# Designing a minibinder for SpoVG

Our target is septation protein SpoVG from Heliobacterium.

Target sequence: MMITNVQISQVNLDKIKAIVSITFDDALTVNDIRIIEGPKGKIVEMPRRRPMNDVNKYIAHPLTTQAWQMITDSIMEAYEKSTTEGNQREG

Starting binder: SIETVLSALEKDLRTFFKMKRQGRLKTKRASNKIISLIAENVLDKAKEQGFKGVEDLYDKIFDFLAGLVAAGKSEEEVVREGVAEARRLLLQ

Here is the predicted structure of the unmutated complex.
């Protein structure tokens, strides 16, 4: 299973910095992944149903530490590139 | 503090309108997506600031803000009225 595309949409709201779509094997896309500002830095949050009072139900999530690491690394690499390129072009 | 929550909400609403002026929110669906993230941030920030009894805060603030935007209210109206409504909900 390989990530074949990562698409970043920067929103730069409080805590929620970007919305992400990833594509696996050119065959399956997972939308609505978030990059959020946590207490220890930015983290990747898998898509979930609309917030309910006390329940987080993720629509899609990694089942293994290896899958989690692959997804997180690919997303954060793409996010950092999109931020750096945007800043350079605006500056 | 309540000021922390409301200040964050105002900043997010200003960012929302900046995105609209940039042409990034051309459909009601696109606008409502960002509004939903803003409502989620209000809830999360309220919980972080220790507010209790906020189980329906997301739905109420989302419906209120989305209603203002759908009615074509100006940025200043949405910020003023949205912050006032969030304050009311947090103080109840």
């Amino acid at each position: 299973m390989m990530i074949t595309n990562v698409q970043i949409s920067q929103v730069n709201l409080d805590k929620i910095k970007a919305i992400v779509s990833i594509t696996f094997d050119d065959a399956l896309t997972v939308n609505d992944i978030r990059i959020i500002e946590g207490p220890k830095g930015k983290i990747v949050e898998m898509p979930r149903r609309r917030p309910m009072n006390d329940v987080n139900k993720y629509i899609a999530h990694p089942l293994t530490t290896q899958a989690w690491q692959m997804i997180t690394d690919s997303i954060m690499e793409a996010y950092e590139k999109s931020t750096t390129e945007g800043n350079q072009r605006e500056g | 503090s309540i000021e922390t929550v409301l200040s964050a909400l105002e900043k997010d609403l200003r960012t929302f309108f900046k995105m609209k002026r940039q042409g990034r929110l051309k459909t009601k669906r696109a606008s409502n997506k960002i509004i939903s993230l803003i409502a989620e941030n209000v809830l999360d920030k309220a919980k972080e600031q220790g507010f209790k009894g906020v189980e329906d805060l997301y739905d109420k603030i989302f419906d209120f803000l989305a209603g203002l935007v759908a009615a074509g209210k100006s940025e200043e109206e949405v910020v003023r009225e949205g912050v006032a409504e969030a304050r009311r909900l947090l103080l109840q």

Nothing here is measured in a lab: every structure and every outcome is a computed prediction.

## Around the target's L13 and D14

D12F in the binder is expected to lower affinity for the target. The aspartate, on helix 1, rests against the target's L13 and D14 and hydrogen-bonds to the D14 backbone. Phenylalanine keeps the packing but cannot make that bond, which may explain the loss. The binder's L37 also leaves the target's I16.

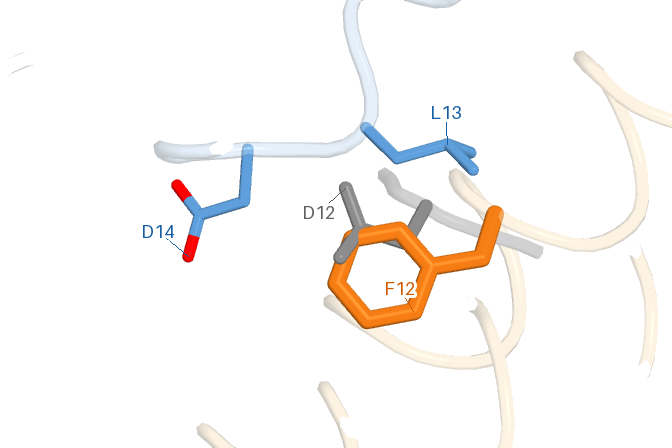
D12F beside the target's L13 and D14, with the old side chain gray, the new one orange and target residues blue. Here and below, any dashes link polar atoms that lie close in one sampled model; the description keeps to bonds found in a majority of the models.

If we apply K33N+I34S, predicted binding falls sharply. On helix 2, K33 forms a salt bridge with the target's D32, and I34 grazes its V11 and L13. This variant has no reliable bound structure, so we cannot say whether losing the charge or the hydrophobic side chain matters more.

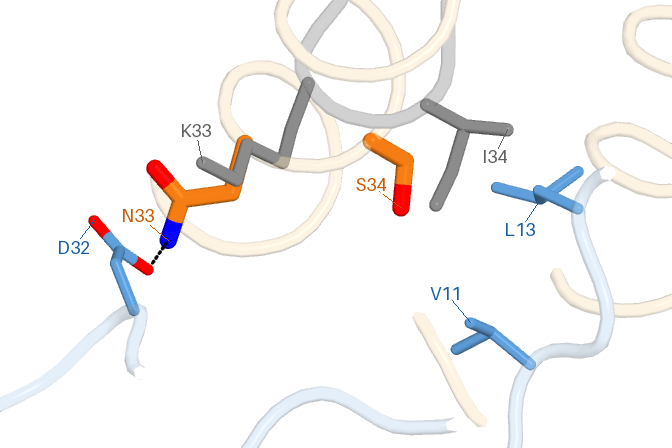
K33N+I34S with the target's V11, L13 and D32.

With D12A, the binder is predicted to be weaker than the best design so far, still our starting sequence. Alanine only brushes the target's L13. A large and a small replacement have now both lost the bond to the target's D14 backbone, suggesting that the aspartate's polar tip matters.

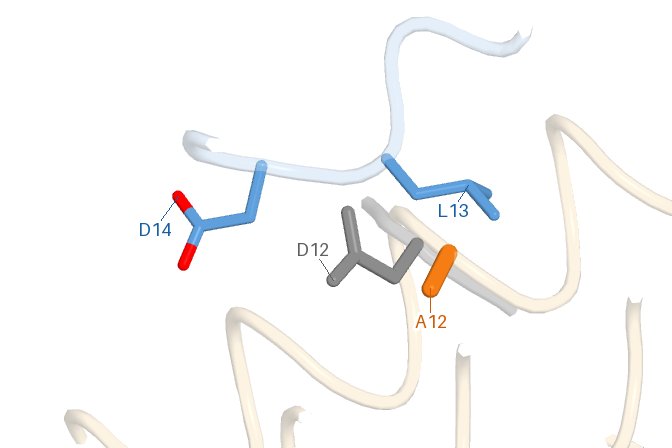
D12A near the target's L13 and D14.

The predicted effect of N41R is a reduction in binding. On helix 2, asparagine lightly touches the target's D14 and K15. Arginine bridges to D14, bonds to the L13 backbone and packs against L13 and I16. However, the binder's D12 loses its backbone bond and its L37 loses the target's I16, so the new contacts may cost more than they bring.

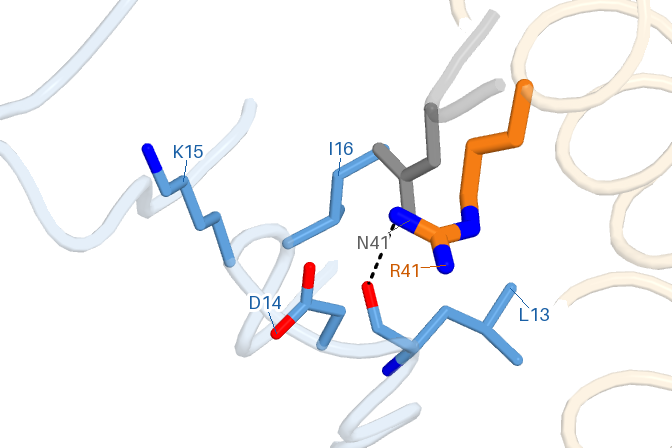
N41R among the target's L13, D14, K15 and I16.

I38V+K45I is expected to leave affinity intact. These helix 2 replacements loosen the packing on the target's L13 and remove a salt bridge to its D14. The binder's K11 now pairs with D14, perhaps compensating. We keep the starting design.

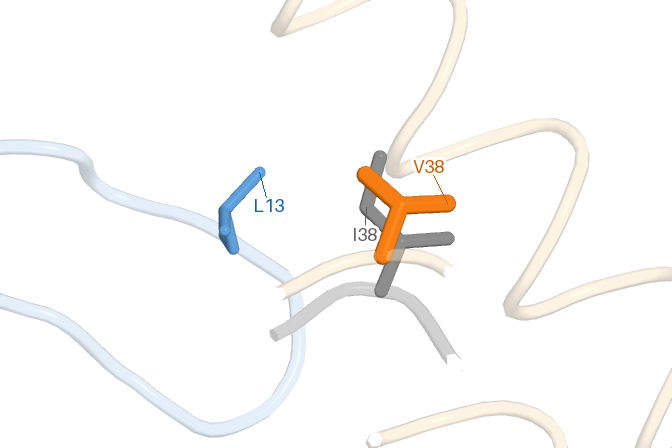
I38V beside the target's L13.

## The binder's loop and helix 2

If we make R24V+L37F, predicted binding drops steeply. Valine gives up the hydrogen bond from the binder's loop to the target's Q10 backbone. L37 lies against the target's L13, I16 and I19, whereas phenylalanine trades L13 for R34. The ring may fit this hydrophobic patch poorly, although the pair does not isolate it.

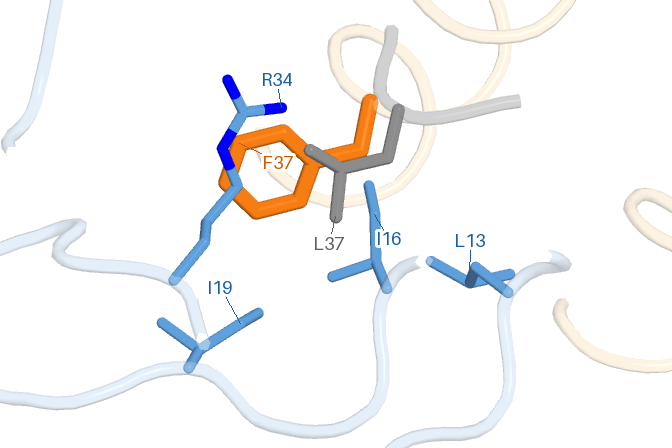
L37F with the target's L13, I16, I19 and R34.

The R24E+Y58I variant is predicted to be comparable to the best design so far. Glutamate loses the bond to the target's Q10, and isoleucine on helix 3 loses tyrosine's light touch on the target's R50 and P51. Neither contact appears essential here.

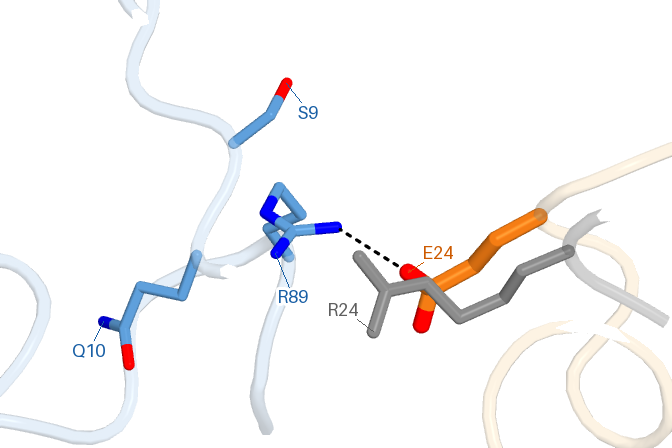
R24E with the target's S9, Q10 and R89.

The computed effect of K45R on binding is neutral. Arginine preserves the positive charge and the salt bridge to the target's D14, and its added packing against the neighboring K15 brings no evident benefit.

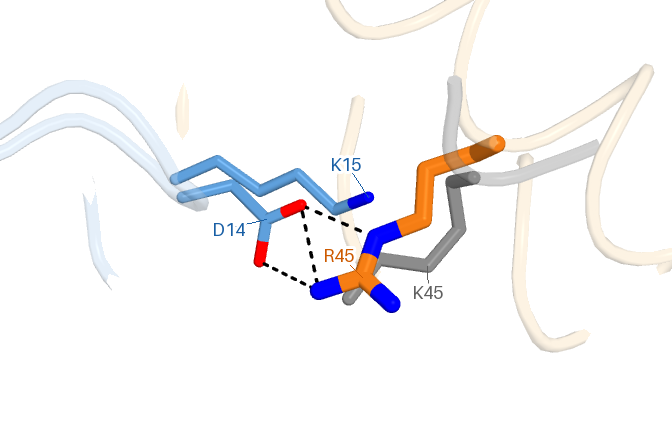
K45R beside the target's D14 and K15.

R24K is expected to leave affinity unchanged. Lysine makes no lasting contact with the target, while the binder's I34 settles against the target's L13. Again, the bond to Q10 looks dispensable.

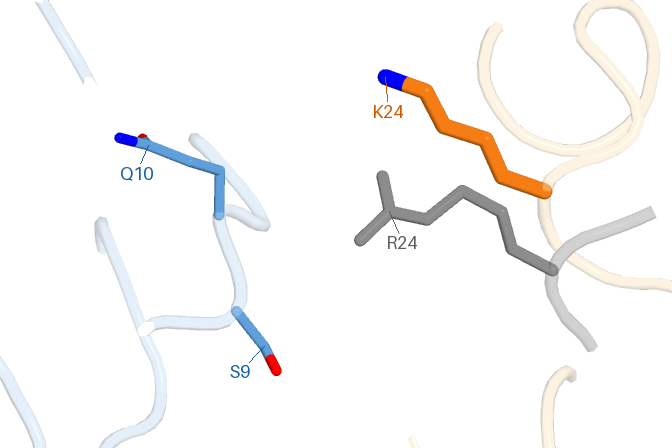
R24K near the target's S9 and Q10.

If we apply R24Q+E40Q, predicted binding goes down. Position 24 loses its Q10 bond, and neutral glutamine at position 40, on helix 2, gives up the salt bridge to the target's R34. Since other replacements at 24 are tolerated, the lost charge pair is the likelier cause, though E40Q is not tested alone.

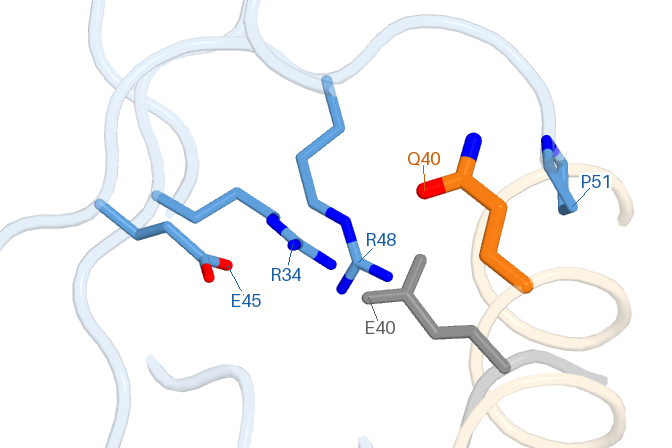
E40Q with the target's R34, E45, R48 and P51.

With L43V, the binder is predicted to be stronger than the best design so far. Neither leucine nor valine at this helix 2 position holds a steady contact with the target, so the contacts do not explain the gain. We carry L43V forward.

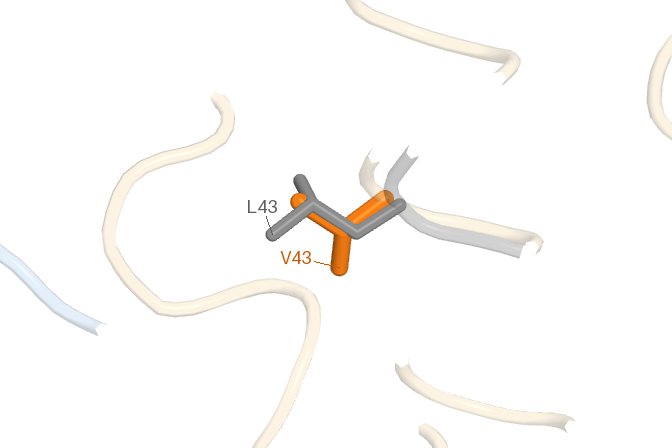
L43V, with no target residue close enough to be drawn.

## Along the target's loops

Against this new best, the predicted effect of K11R+E55W is neutral. On helix 1, arginine turns a glancing contact with the target's D14 into a salt bridge. In a binder loop, tryptophan packs against the target's N53, which glutamate only skims. These added contacts yield no clear gain, and we leave both replacements behind.

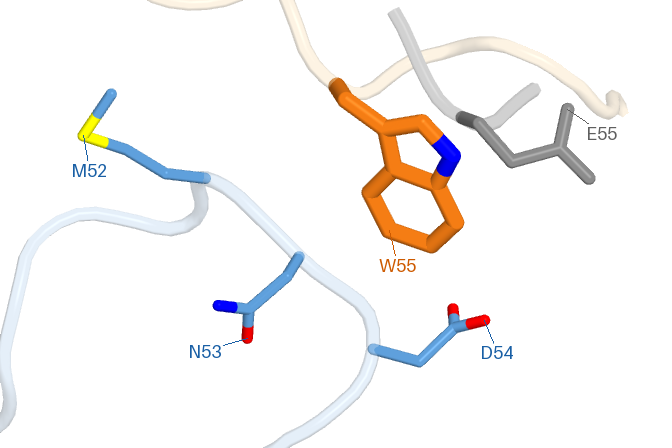
E55W beside the target's M52, N53 and D54.

T15V+E48L is expected to preserve affinity. Valine has much the same shape as threonine and keeps helix 1 packed against the target's L13. Leucine removes a salt bridge between helix 2 and the target's K15, apparently at little cost.

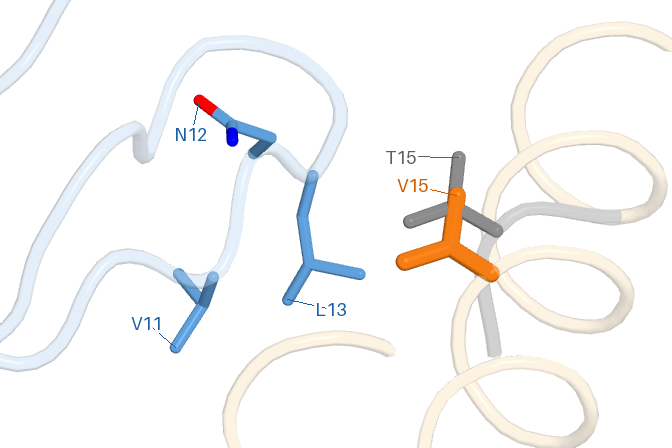
T15V with the target's V11, N12 and L13.

If we make N41Q, predicted binding stays flat. Glutamine exchanges light contacts with the target's D14 and K15 for packing on I16, while the binder's E40 loses a salt bridge to the target's R48. Unlike arginine here, it spares the backbone bond made by the binder's D12, which may be why it is tolerated.

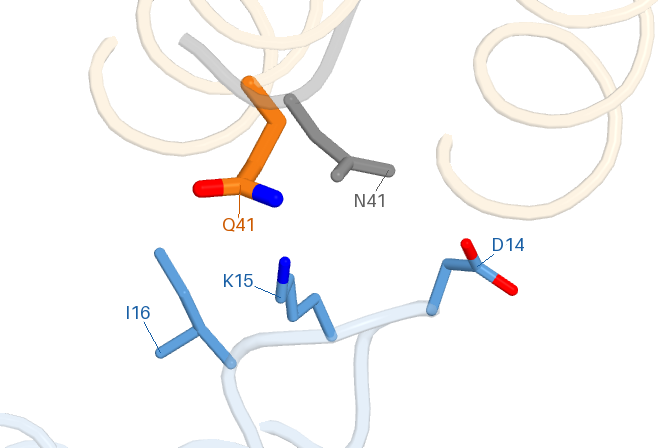
N41Q near the target's D14, K15 and I16.

The T15N+D44E variant is predicted to be weaker than the best design so far. Asparagine gives up packing on the target's L13 for a bond to its N12 backbone. On helix 2, glutamate loses aspartate's salt bridge to the target's K15 and only grazes R48 and P51. Either change could be responsible.

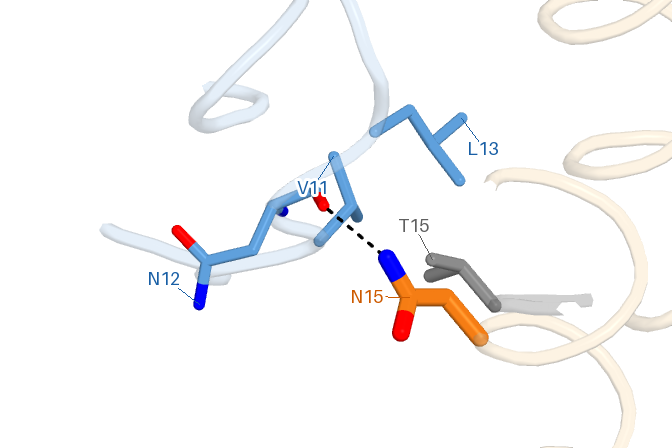
T15N with the target's V11, N12 and L13.

The computed effect of T15R+R24L is neutral. Arginine bonds to the target's V11 backbone and still packs against L13, while leucine loses the bond to Q10. Both tolerated replacements at position 15 retain the L13 packing, suggesting that it matters more there than an extra hydrogen bond.

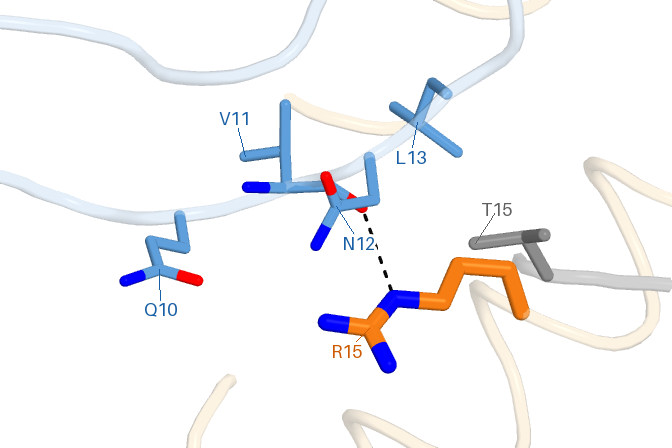
T15R beside the target's Q10, V11, N12 and L13.

## Where helices 1 and 2 meet the target

L37I in the binder is expected to raise affinity. Isoleucine covers the same target residues as leucine, L13, I16 and I19, but branches closer to the backbone and may fit them better. Elsewhere, the binder's R24 gains a bond to the target's S9, and its N41 gains one to the L13 backbone. The binder's K33 no longer sits near the like charge of the target's R34, though E40 loses its bridge to the target's R48. We keep L37I alongside L43V.

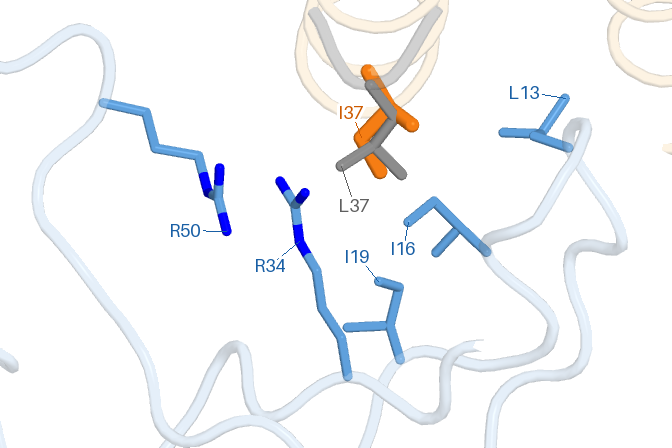
L37I with the target's L13, I16, I19, R34 and R50.

If we apply T4V, predicted binding stays level. This helix 1 position has no lasting target contact with either side chain, so exchanging a hydroxyl for a methyl plausibly changes little.

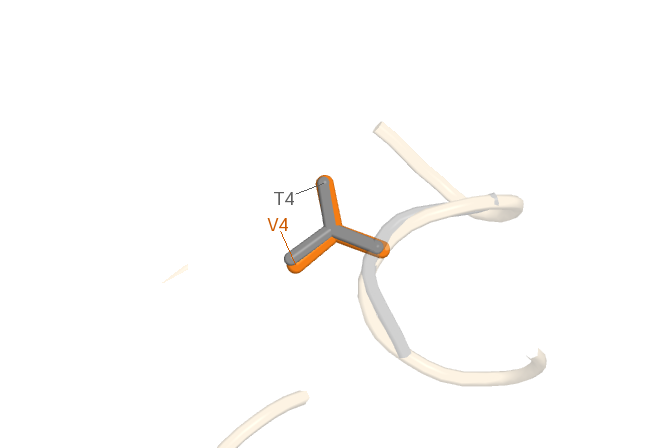
T4V, with no target residue near enough to be shown.

With M19L+D44Y, the binder is predicted to be stronger than the best design so far. On helix 1, leucine packs against the target's V11, which methionine only brushes. D44 has no steady contact in the current design, whereas tyrosine lies against the target's M52, and the binder's E40 and V43 join it there. Better hydrophobic coverage may explain the gain, but we cannot divide the credit. We keep both replacements.

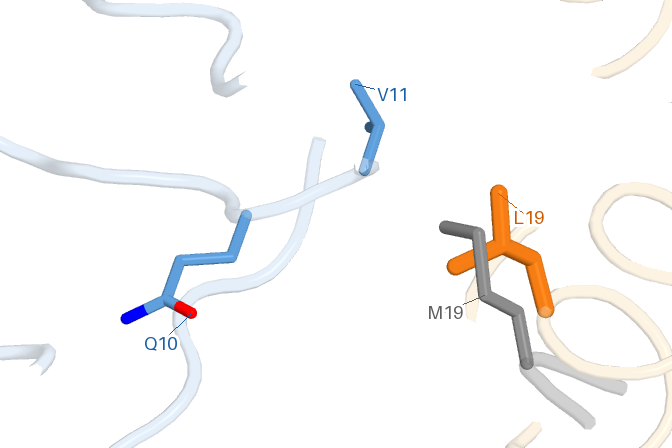
M19L beside the target's Q10 and V11.

## What SpoVG wants from a binder

The best design overall carries M19L+L37I+L43V+D44Y. It has a confidently modelled interface and is predicted to bind far better than the starting design.

Final binder: SIETVLSALEKDLRTFFKLKRQGRLKTKRASNKIISIIAENVVYKAKEQGFKGVEDLYDKIFDFLAGLVAAGKSEEEVVREGVAEARRLLLQ

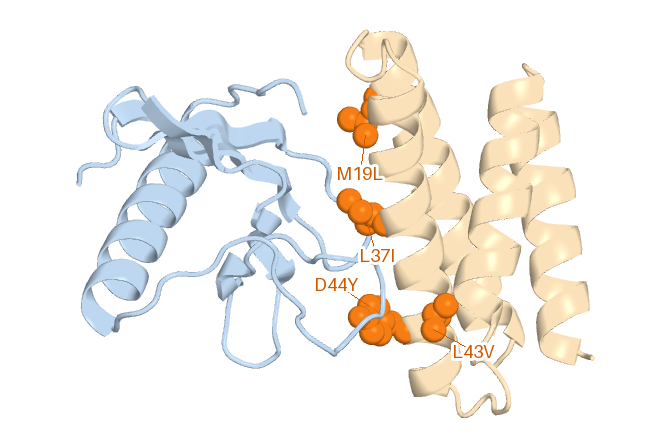
The final complex, with the target pale blue, the binder pale orange and side chains that differ from the start as orange spheres.

The predictions favor close hydrophobic packing around the target's L13, supplied by the binder's T15, I34, I37 and I38. At 37, which also covers the target's I16 and I19, isoleucine is preferred to leucine. Position 15 tolerates side chains that stay against L13. Valine is favored at 43, and leucine at 19 and tyrosine at 44 are favored as a pair. L19 reaches the target's V11, while V43, Y44 and Y58 gather around its M52.

Among polar contacts, the clearest predicted preference is for aspartate at 12, bonded to the target's D14 backbone. The binder's E40 and K33, paired with the target's R34 and D32, also look worth keeping, though that evidence comes from double replacements. Positions 24 and 45 are more forgiving.

The predictions argue against phenylalanine or alanine at 12, arginine at 41, and the pairs R24Q+E40Q and T15N+D44E. They argue most strongly against K33N+I34S and R24V+L37F. Throughout, they favor preserving the fit around the target's L13 and D14 over simply adding contacts.